Scientist: This site on a bacterial HEPN domain-containing protein combines greasy helix faces, a few acidic side chains and an exposed strand. A nanobody has to cover the nonpolar surface while satisfying the polar groups it buries.

The target is: MKSETKIWLDYAEENLKSSKILLDNKLYNPSLQNTQQSVEKALKAIVVEYGINLKRTHDILELKYLLQRKDIIVNISDDECDLLNAIYLPSKYPMLGNHL

The starting nanobody is: DVQLVESGGGLVNPGGSLRLSCAASGRTISDLGVGWFRQAPGKEREFVVAIAAFGLTIDAVSLEGRFTISRDNAKNTVYLQINSLRPEDTAVYYCASSGGPYAGLFPPTDNYDYWGQGTLVTVSS

Co-folded model of the target and the binder:
Amino acid sequence: MKSETKIWLDYAEENLKSSKILLDNKLYNPSLQNTQQSVEKALKAIVVEYGINLKRTHDILELKYLLQRKDIIVNISDDECDLLNAIYLPSKYPMLGNHL
Amino acid sequence: DVQLVESGGGLVNPGGSLRLSCAASGRTISDLGVGWFRQAPGKEREFVVAIAAFGLTIDAVSLEGRFTISRDNAKNTVYLQINSLRPEDTAVYYCASSGGPYAGLFPPTDNYDYWGQGTLVTVSS
Repeated sequence: MKSETKIWLDYAEENLKSSKILLDNKLYNPSLQNTQQSVEKALKAIVVEYGINLKRTHDILELKYLLQRKDIIVNISDDECDLLNAIYLPSKYPMLGNHL
Repeated sequence: DVQLVESGGGLVNPGGSLRLSCAASGRTISDLGVGWFRQAPGKEREFVVAIAAFGLTIDAVSLEGRFTISRDNAKNTVYLQINSLRPEDTAVYYCASSGGPYAGLFPPTDNYDYWGQGTLVTVSS
């Protein structure tokens, strides 16, 4: 395993631990943000390990199809990828559905 | 310091289905990446499927989605459901675990620290 890959995995695991701690303390928005970050970094670790050109992206669906082109199938539905992407966007640009 | 025991192998007809079990002890299965590998006679050990944190799974493309991994945390067990069995699926099937929740996303065997003894699946020709 490449050293760069291990760095991405270490960050992904920190986000995973953070997500669990935040959830246990009912801090739901930060917990969701850390969940999305954890998944994104885990997928980027795979991209780096396989020597695929890593672009700056937060798009889980883009990462999924980039890996699929290299015969690496990540079983996240397109709808689940969209859900994870939607978690990223609201955490940066809060949208208050109850305010409508 | 985790031990893995596979079970559920046997003789099946082509087109049949089989569920393999990987019972873990020593650690909680949800804290580990778990993968399934297979080795046909005279061939190298081949990656089949793995499960990681958040239920993320990764498959080998050549298996055409016929292999489904799942995890039962209450039983500390991972399952491999094999559908539409073909004679080329005949192999010894191994479960393996990684030292971390995401390491199982990496198919190379060097990323897996703990291995079961294997269970034989034979698909009649």

Numbering runs sequentially along each chain, without an antibody scheme. How do the two meet?

Colleague: Every structure and outcome here is computed, not measured, so effects on binding are predictions. In the binder's CDR2, T57 and D59 pair their backbones with the target's N75 and I73, while F54, L56 and I58 make nonpolar contacts. In CDR3, Y102, L105 and F106 rest against the target's helices.

Scientist: Taking that as the working design, what does T57N+N111Q do?

Colleague: It ranks far lower. No reliable complex emerges, so the new contacts are unknown. The binder's T57 hydrogen-bonds to the target's N75, whereas N111, in CDR3, only grazes the target's M1. That makes the threonine the likelier loss, though the changes aren't separated.

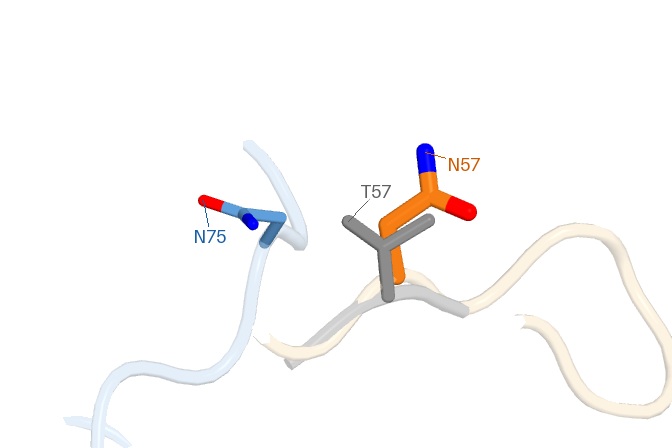
T57N beside the target's N75, with the old side chain gray, the new one orange and target residues blue. Dashes in these pictures mark polar contacts in a single prediction; some don't hold up in repeat predictions, and the text doesn't count them.

Scientist: How about I58V+P108I?

Colleague: The ranking is about level, and the working design stays. Valine, one carbon shorter, keeps contact with the target's V74 but loses I72. Position 108 in CDR3 only brushes the target with either side chain. New hydrogen bonds from the binder's T57 and framework V61 may offset the lost packing.

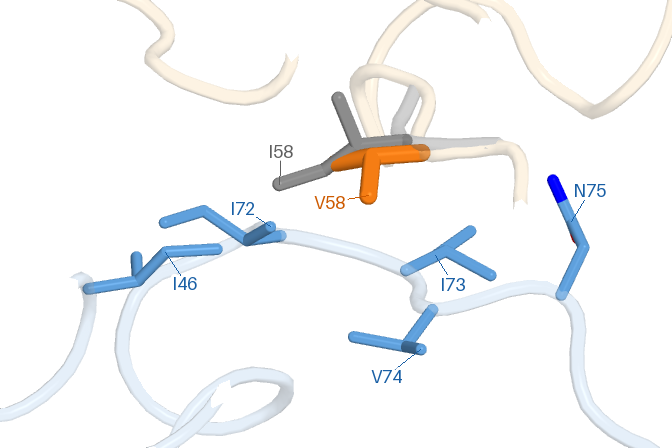
I58V with the target's I46 and I72 through N75.

Scientist: And I58N+D59F+P107R?

Colleague: This mutant ranks lower. Polar N58 gives up the packing against the target's I72 and V74, F59 loses the backbone pairing with the target's I73, and the binder's T57 lets go of N75. R107, in CDR3, makes only glancing contact. The pairing along the target's strand appears to come apart.

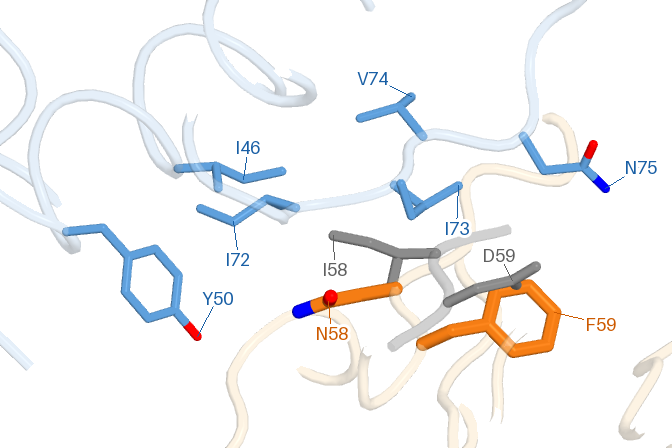
I58N+D59F near the target's Y50 and I72 through N75.

Scientist: What happens with I58M+Y102R+N111S?

Colleague: It falls below the working design. The binder's Y102 lies against the target's A12, L16, S38 and A42 and hydrogen-bonds to S38. Arginine abandons that pocket for salt bridges with the target's D10 and E13, close to the like-charged K6. Exposed salt bridges plausibly repay little of a buried ring's contribution. M58 trades the target's I72 for I46, and S111 remains marginal.

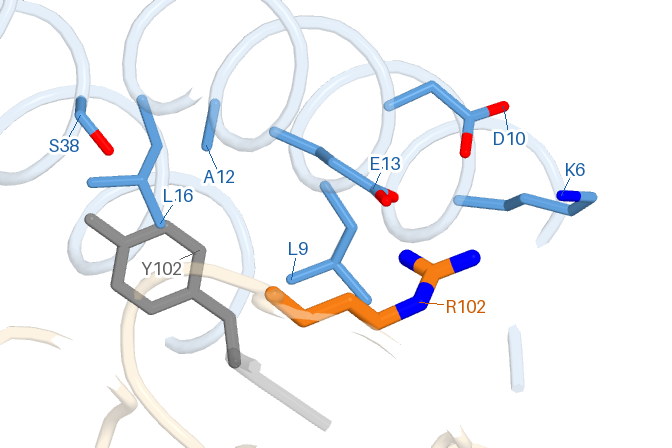
Y102R among the target's K6, D10, A12, E13, L16 and S38.

Scientist: Where does Y102W+F106I land?

Colleague: Higher, and it becomes the working design. Tryptophan keeps the hydrogen bond to the target's S38 and reaches V39, though it loses L16. Its broad ring with an NH donor seems suited to a nonpolar pocket containing a serine. I106 retains all of phenylalanine's partners except the target's M1. The binder's V61 also pairs its backbone with the target's D71. Neither change can take sole credit.

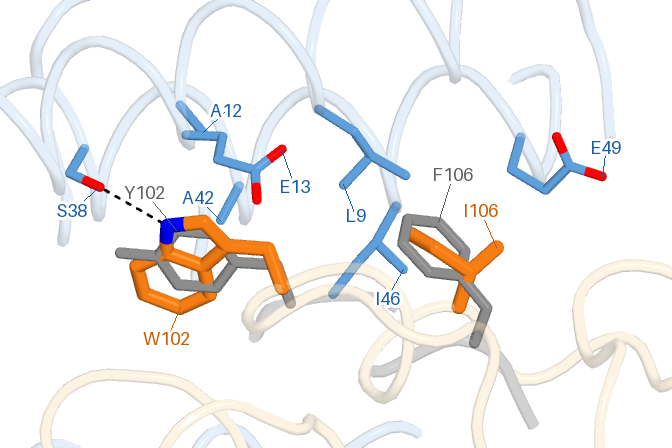
Y102W+F106I against the target's L9, A12, S38, A42 and I46.

Scientist: From there, what about W102N+L105F+I106K?

Colleague: That ranks far lower, with no dependable model of the complex. It removes the ring from the pocket, enlarges the side chain against the target's I46, and puts a charge where the binder's I106 meets the target's L9, A45 and I46. Lost hydrophobic burial is a reasonable guess.

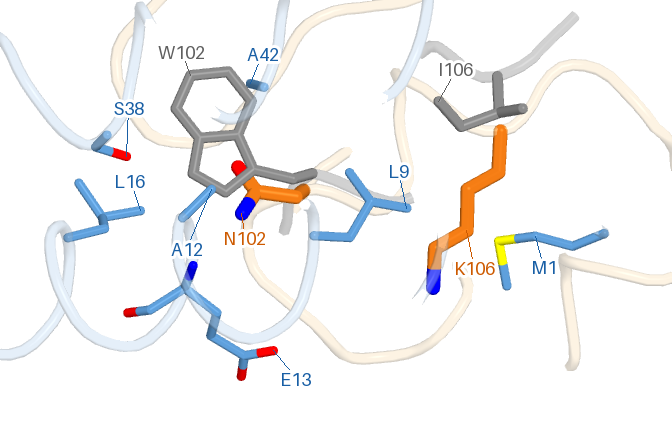
W102N+I106K near the target's L9, A12, L16, S38 and A42.

Scientist: How does F54M+I58A fare?

Colleague: It ranks lower. The binder's F54 spans the target's L16, T35 and V39, but methionine reaches only L16. Alanine at 58 is too short to do more than skim the target's strand. Both changes thin the nonpolar contact, which probably explains the drop.

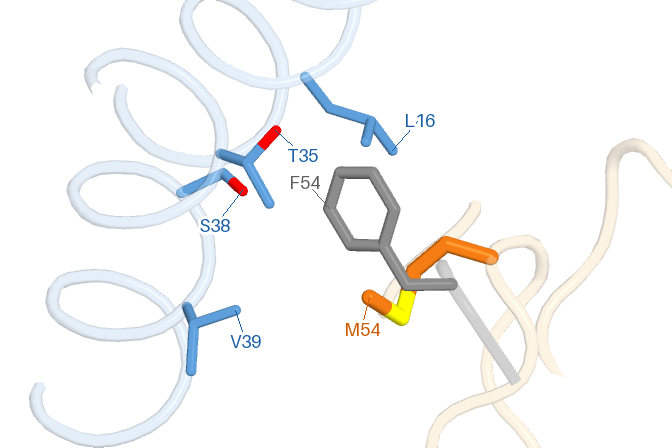
F54M with the target's L16, T35, S38 and V39.

Scientist: And T57L+D59N+N111D?

Colleague: A far lower ranking, and no trustworthy placement on the target. In the working design, the binder's T57 and D59 pair with the target's N75 and I73, and N111 now hydrogen-bonds to the backbone of the target's M1. Leucine has no hydroxyl to offer, but all three polar sites change together, so the cause is uncertain.

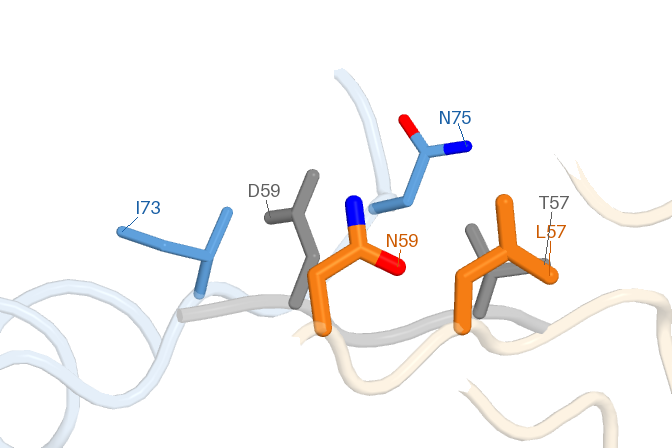
T57L+D59N beside the target's I73 and N75.

Scientist: What does T57S+D59K give?

Colleague: It ranks lower. Both residues keep their backbone pairing, although S57 loses one hydrogen bond to the target's N75. Threonine's branched side chain may hold the strand shape better, or the charge reversal at 59 may matter. The contacts hardly distinguish these possibilities.

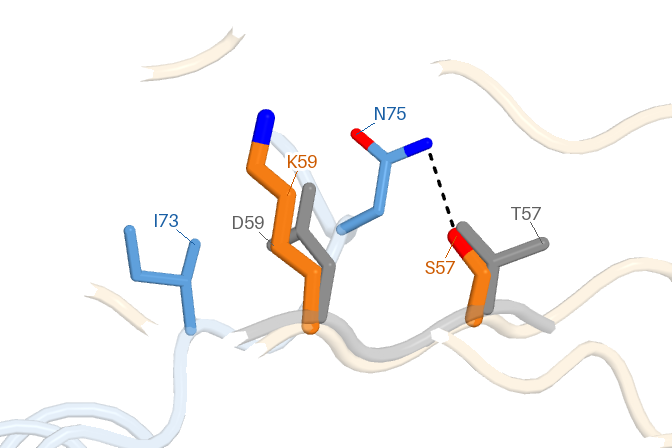
T57S+D59K along the target's I73 and N75.

Scientist: How about L56Y+I58T+L105M?

Colleague: This one comes out far lower. Y56 keeps the target's I76, adds V39 and hydrogen-bonds to E80. T58 loses the target's I72, M105 still meets I46, and the binder's I106 slips off T5. A hydroxyl at 58 may suit its greasy surroundings poorly, but the contacts don't account for so large a fall.

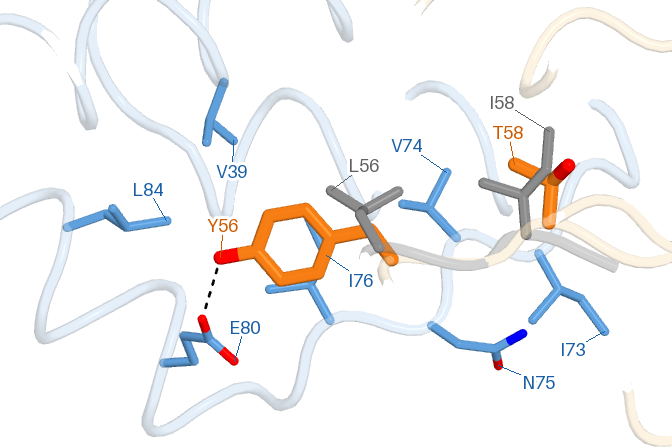
I58T+L56Y near the target's V39, V74, I76 and E80.

Scientist: What about W102R+P108A+N111G?

Colleague: It ranks far below the working design. Arginine again leaves the pocket, forming a salt bridge with the target's D10 while crowding the positive K6. A108 loses proline's contact with the target's Y50, and G111 loses the hydrogen bond to M1. Both mutants with R102 suggest that charge pairing is a poor substitute for filling the pocket.

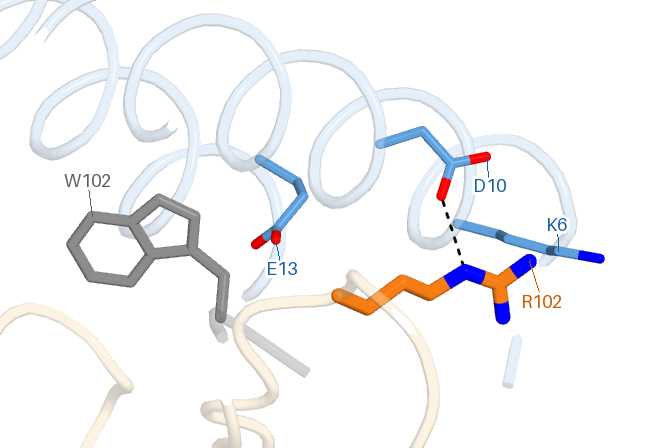
W102R with the target's K6, D10 and E13, the old binder overlaid on the new pose.

Scientist: And P107L+N111R?

Colleague: The mutant ranks far lower. Yet L107 adds the target's I72 to its contact with Y50, and R111 exchanges the M1 hydrogen bond for a salt bridge with the target's E49. The binder's I106 loses the target's A45, which hardly explains the result. Proline may be needed to shape the loop.

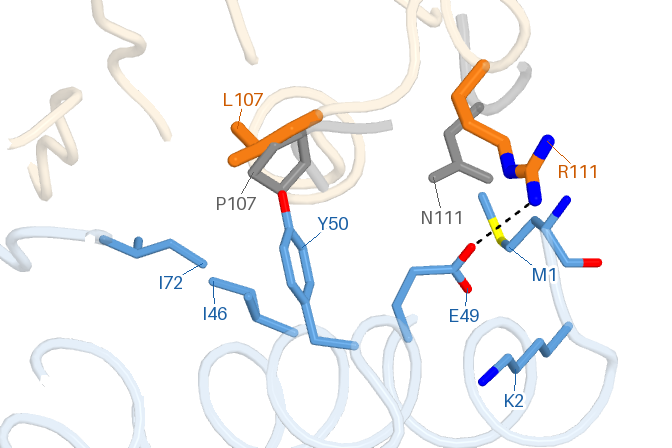
N111R+P107L near the target's M1, E49, Y50 and I72.

Scientist: What comes of A53G+L105G+P108R?

Colleague: It ranks higher and takes over as the working design. R108 forms a salt bridge with the target's E49. G53, in CDR2, and G105 largely give up contact with the target's L16 and I46, and the binder's I58 loses I72. Meanwhile the binder's F54 reaches the target's S19, and the backbone of W102 hydrogen-bonds to E13. The glycines may let the loops settle differently, but their share can't be separated from the arginine's.

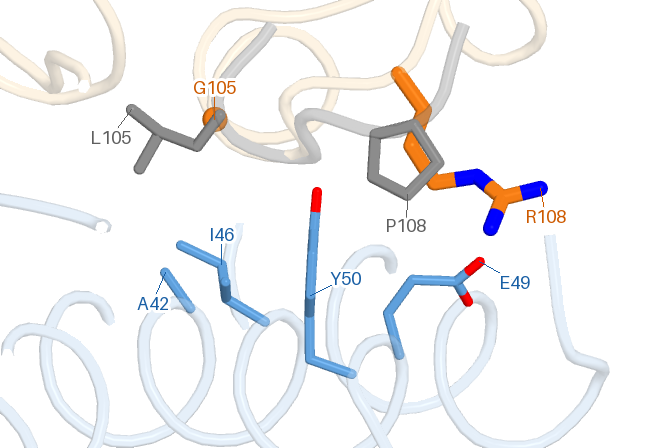
P108R+L105G with the target's A42, I46, E49 and Y50.

Scientist: How does G99L+N111S compare?

Colleague: It ranks higher, so both changes carry forward. Position 99 in CDR3 makes no lasting contact before or after, S111 loosens its contact with the target's M1, and the binder's D110 comes near the like-charged E49. The contacts don't explain the gain, though replacing a glycine could stiffen the loop.

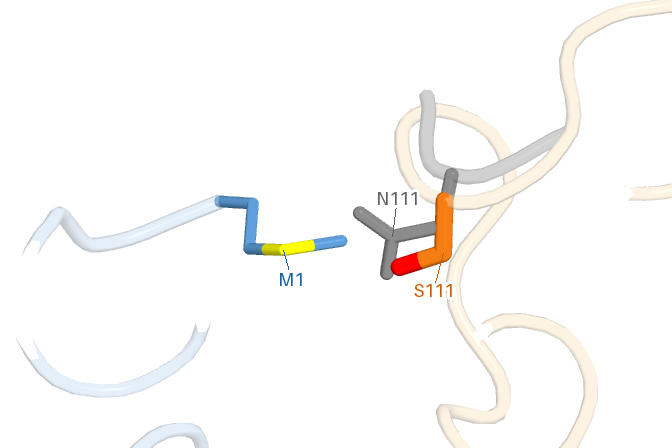
N111S beside the target's M1.

Scientist: And V34T+D110E+Y112F?

Colleague: The ranking is essentially unchanged, so the working design stands. Position 34 in CDR1 and position 112 in CDR3 stay clear of the target. E110 loses aspartate's hydrogen bond to the backbone of the target's M1 and remains near E49, suggesting that bond contributes little.

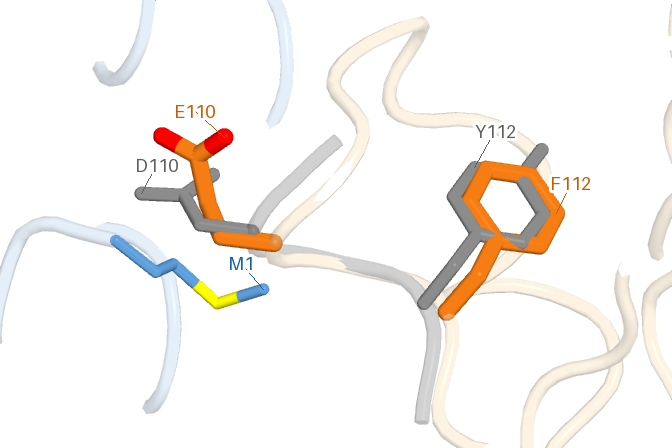
D110E+Y112F with the target's M1.

Scientist: What about L56Y+W102F+P107I?

Colleague: It ranks far lower. Phenylalanine has no side-chain donor for the target's S38, and it also loses V39 and the backbone bond to E13. Y56 loses the target's V74, and I107 loses a backbone hydrogen bond to the target's Y50. Any of these could contribute.

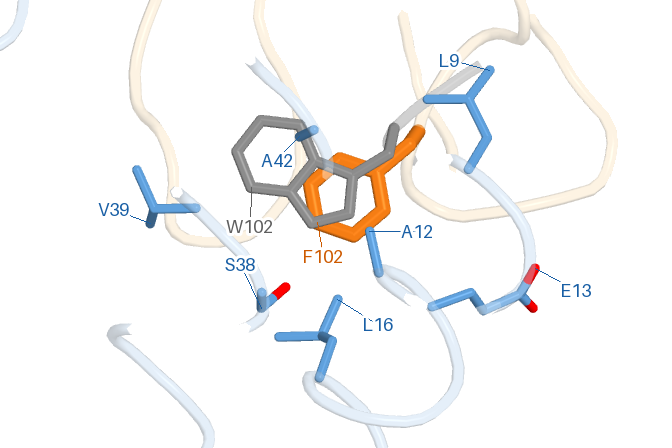
W102F among the target's A12, E13, L16, S38, V39 and A42.

Scientist: Which design is best overall?

Colleague: The one carrying A53G+G99L+Y102W+L105G+F106I+P108R+N111S. It ranks far higher than the start, and its interface is predicted with confidence.

Its sequence is: DVQLVESGGGLVNPGGSLRLSCAASGRTISDLGVGWFRQAPGKEREFVVAIAGFGLTIDAVSLEGRFTISRDNAKNTVYLQINSLRPEDTAVYYCASSLGPWAGGIPRTDSYDYWGQGTLVTVSS

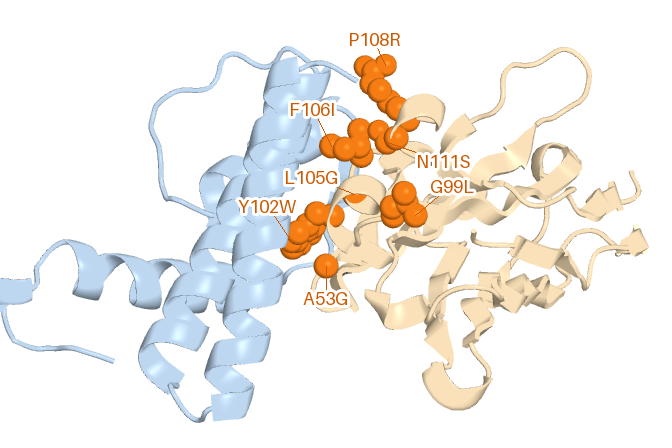
The final complex, with the target pale blue, the binder pale orange and changed side chains as orange spheres.

Scientist: So what does this target want from a binder?

Colleague: The predictions favor a large aromatic with a hydrogen-bond donor at binder position 102, filling the pocket around the target's A12, S38, V39 and A42. Beside it, they favor F54 over the target's L16, T35 and V39, and a nonpolar residue such as I106 against its L9, A45 and I46. The binder's T57, D59 and V61 supply backbone pairing with the target's N75, I73 and D71, flanked by L56 and isoleucine or valine at 58. At the rim, the best design keeps P107 against the target's Y50 and pairs R108 with its E49.

The changes to avoid are arginine, asparagine or phenylalanine at 102, tyrosine at 56, polar or tiny residues at 58, and replacements for T57, D59 or P107. Each appears only alongside other changes, so these warnings are inferences. Added salt bridges alone don't assure stronger predicted binding, and the higher-ranking designs all keep both the pocket filled and the strand paired.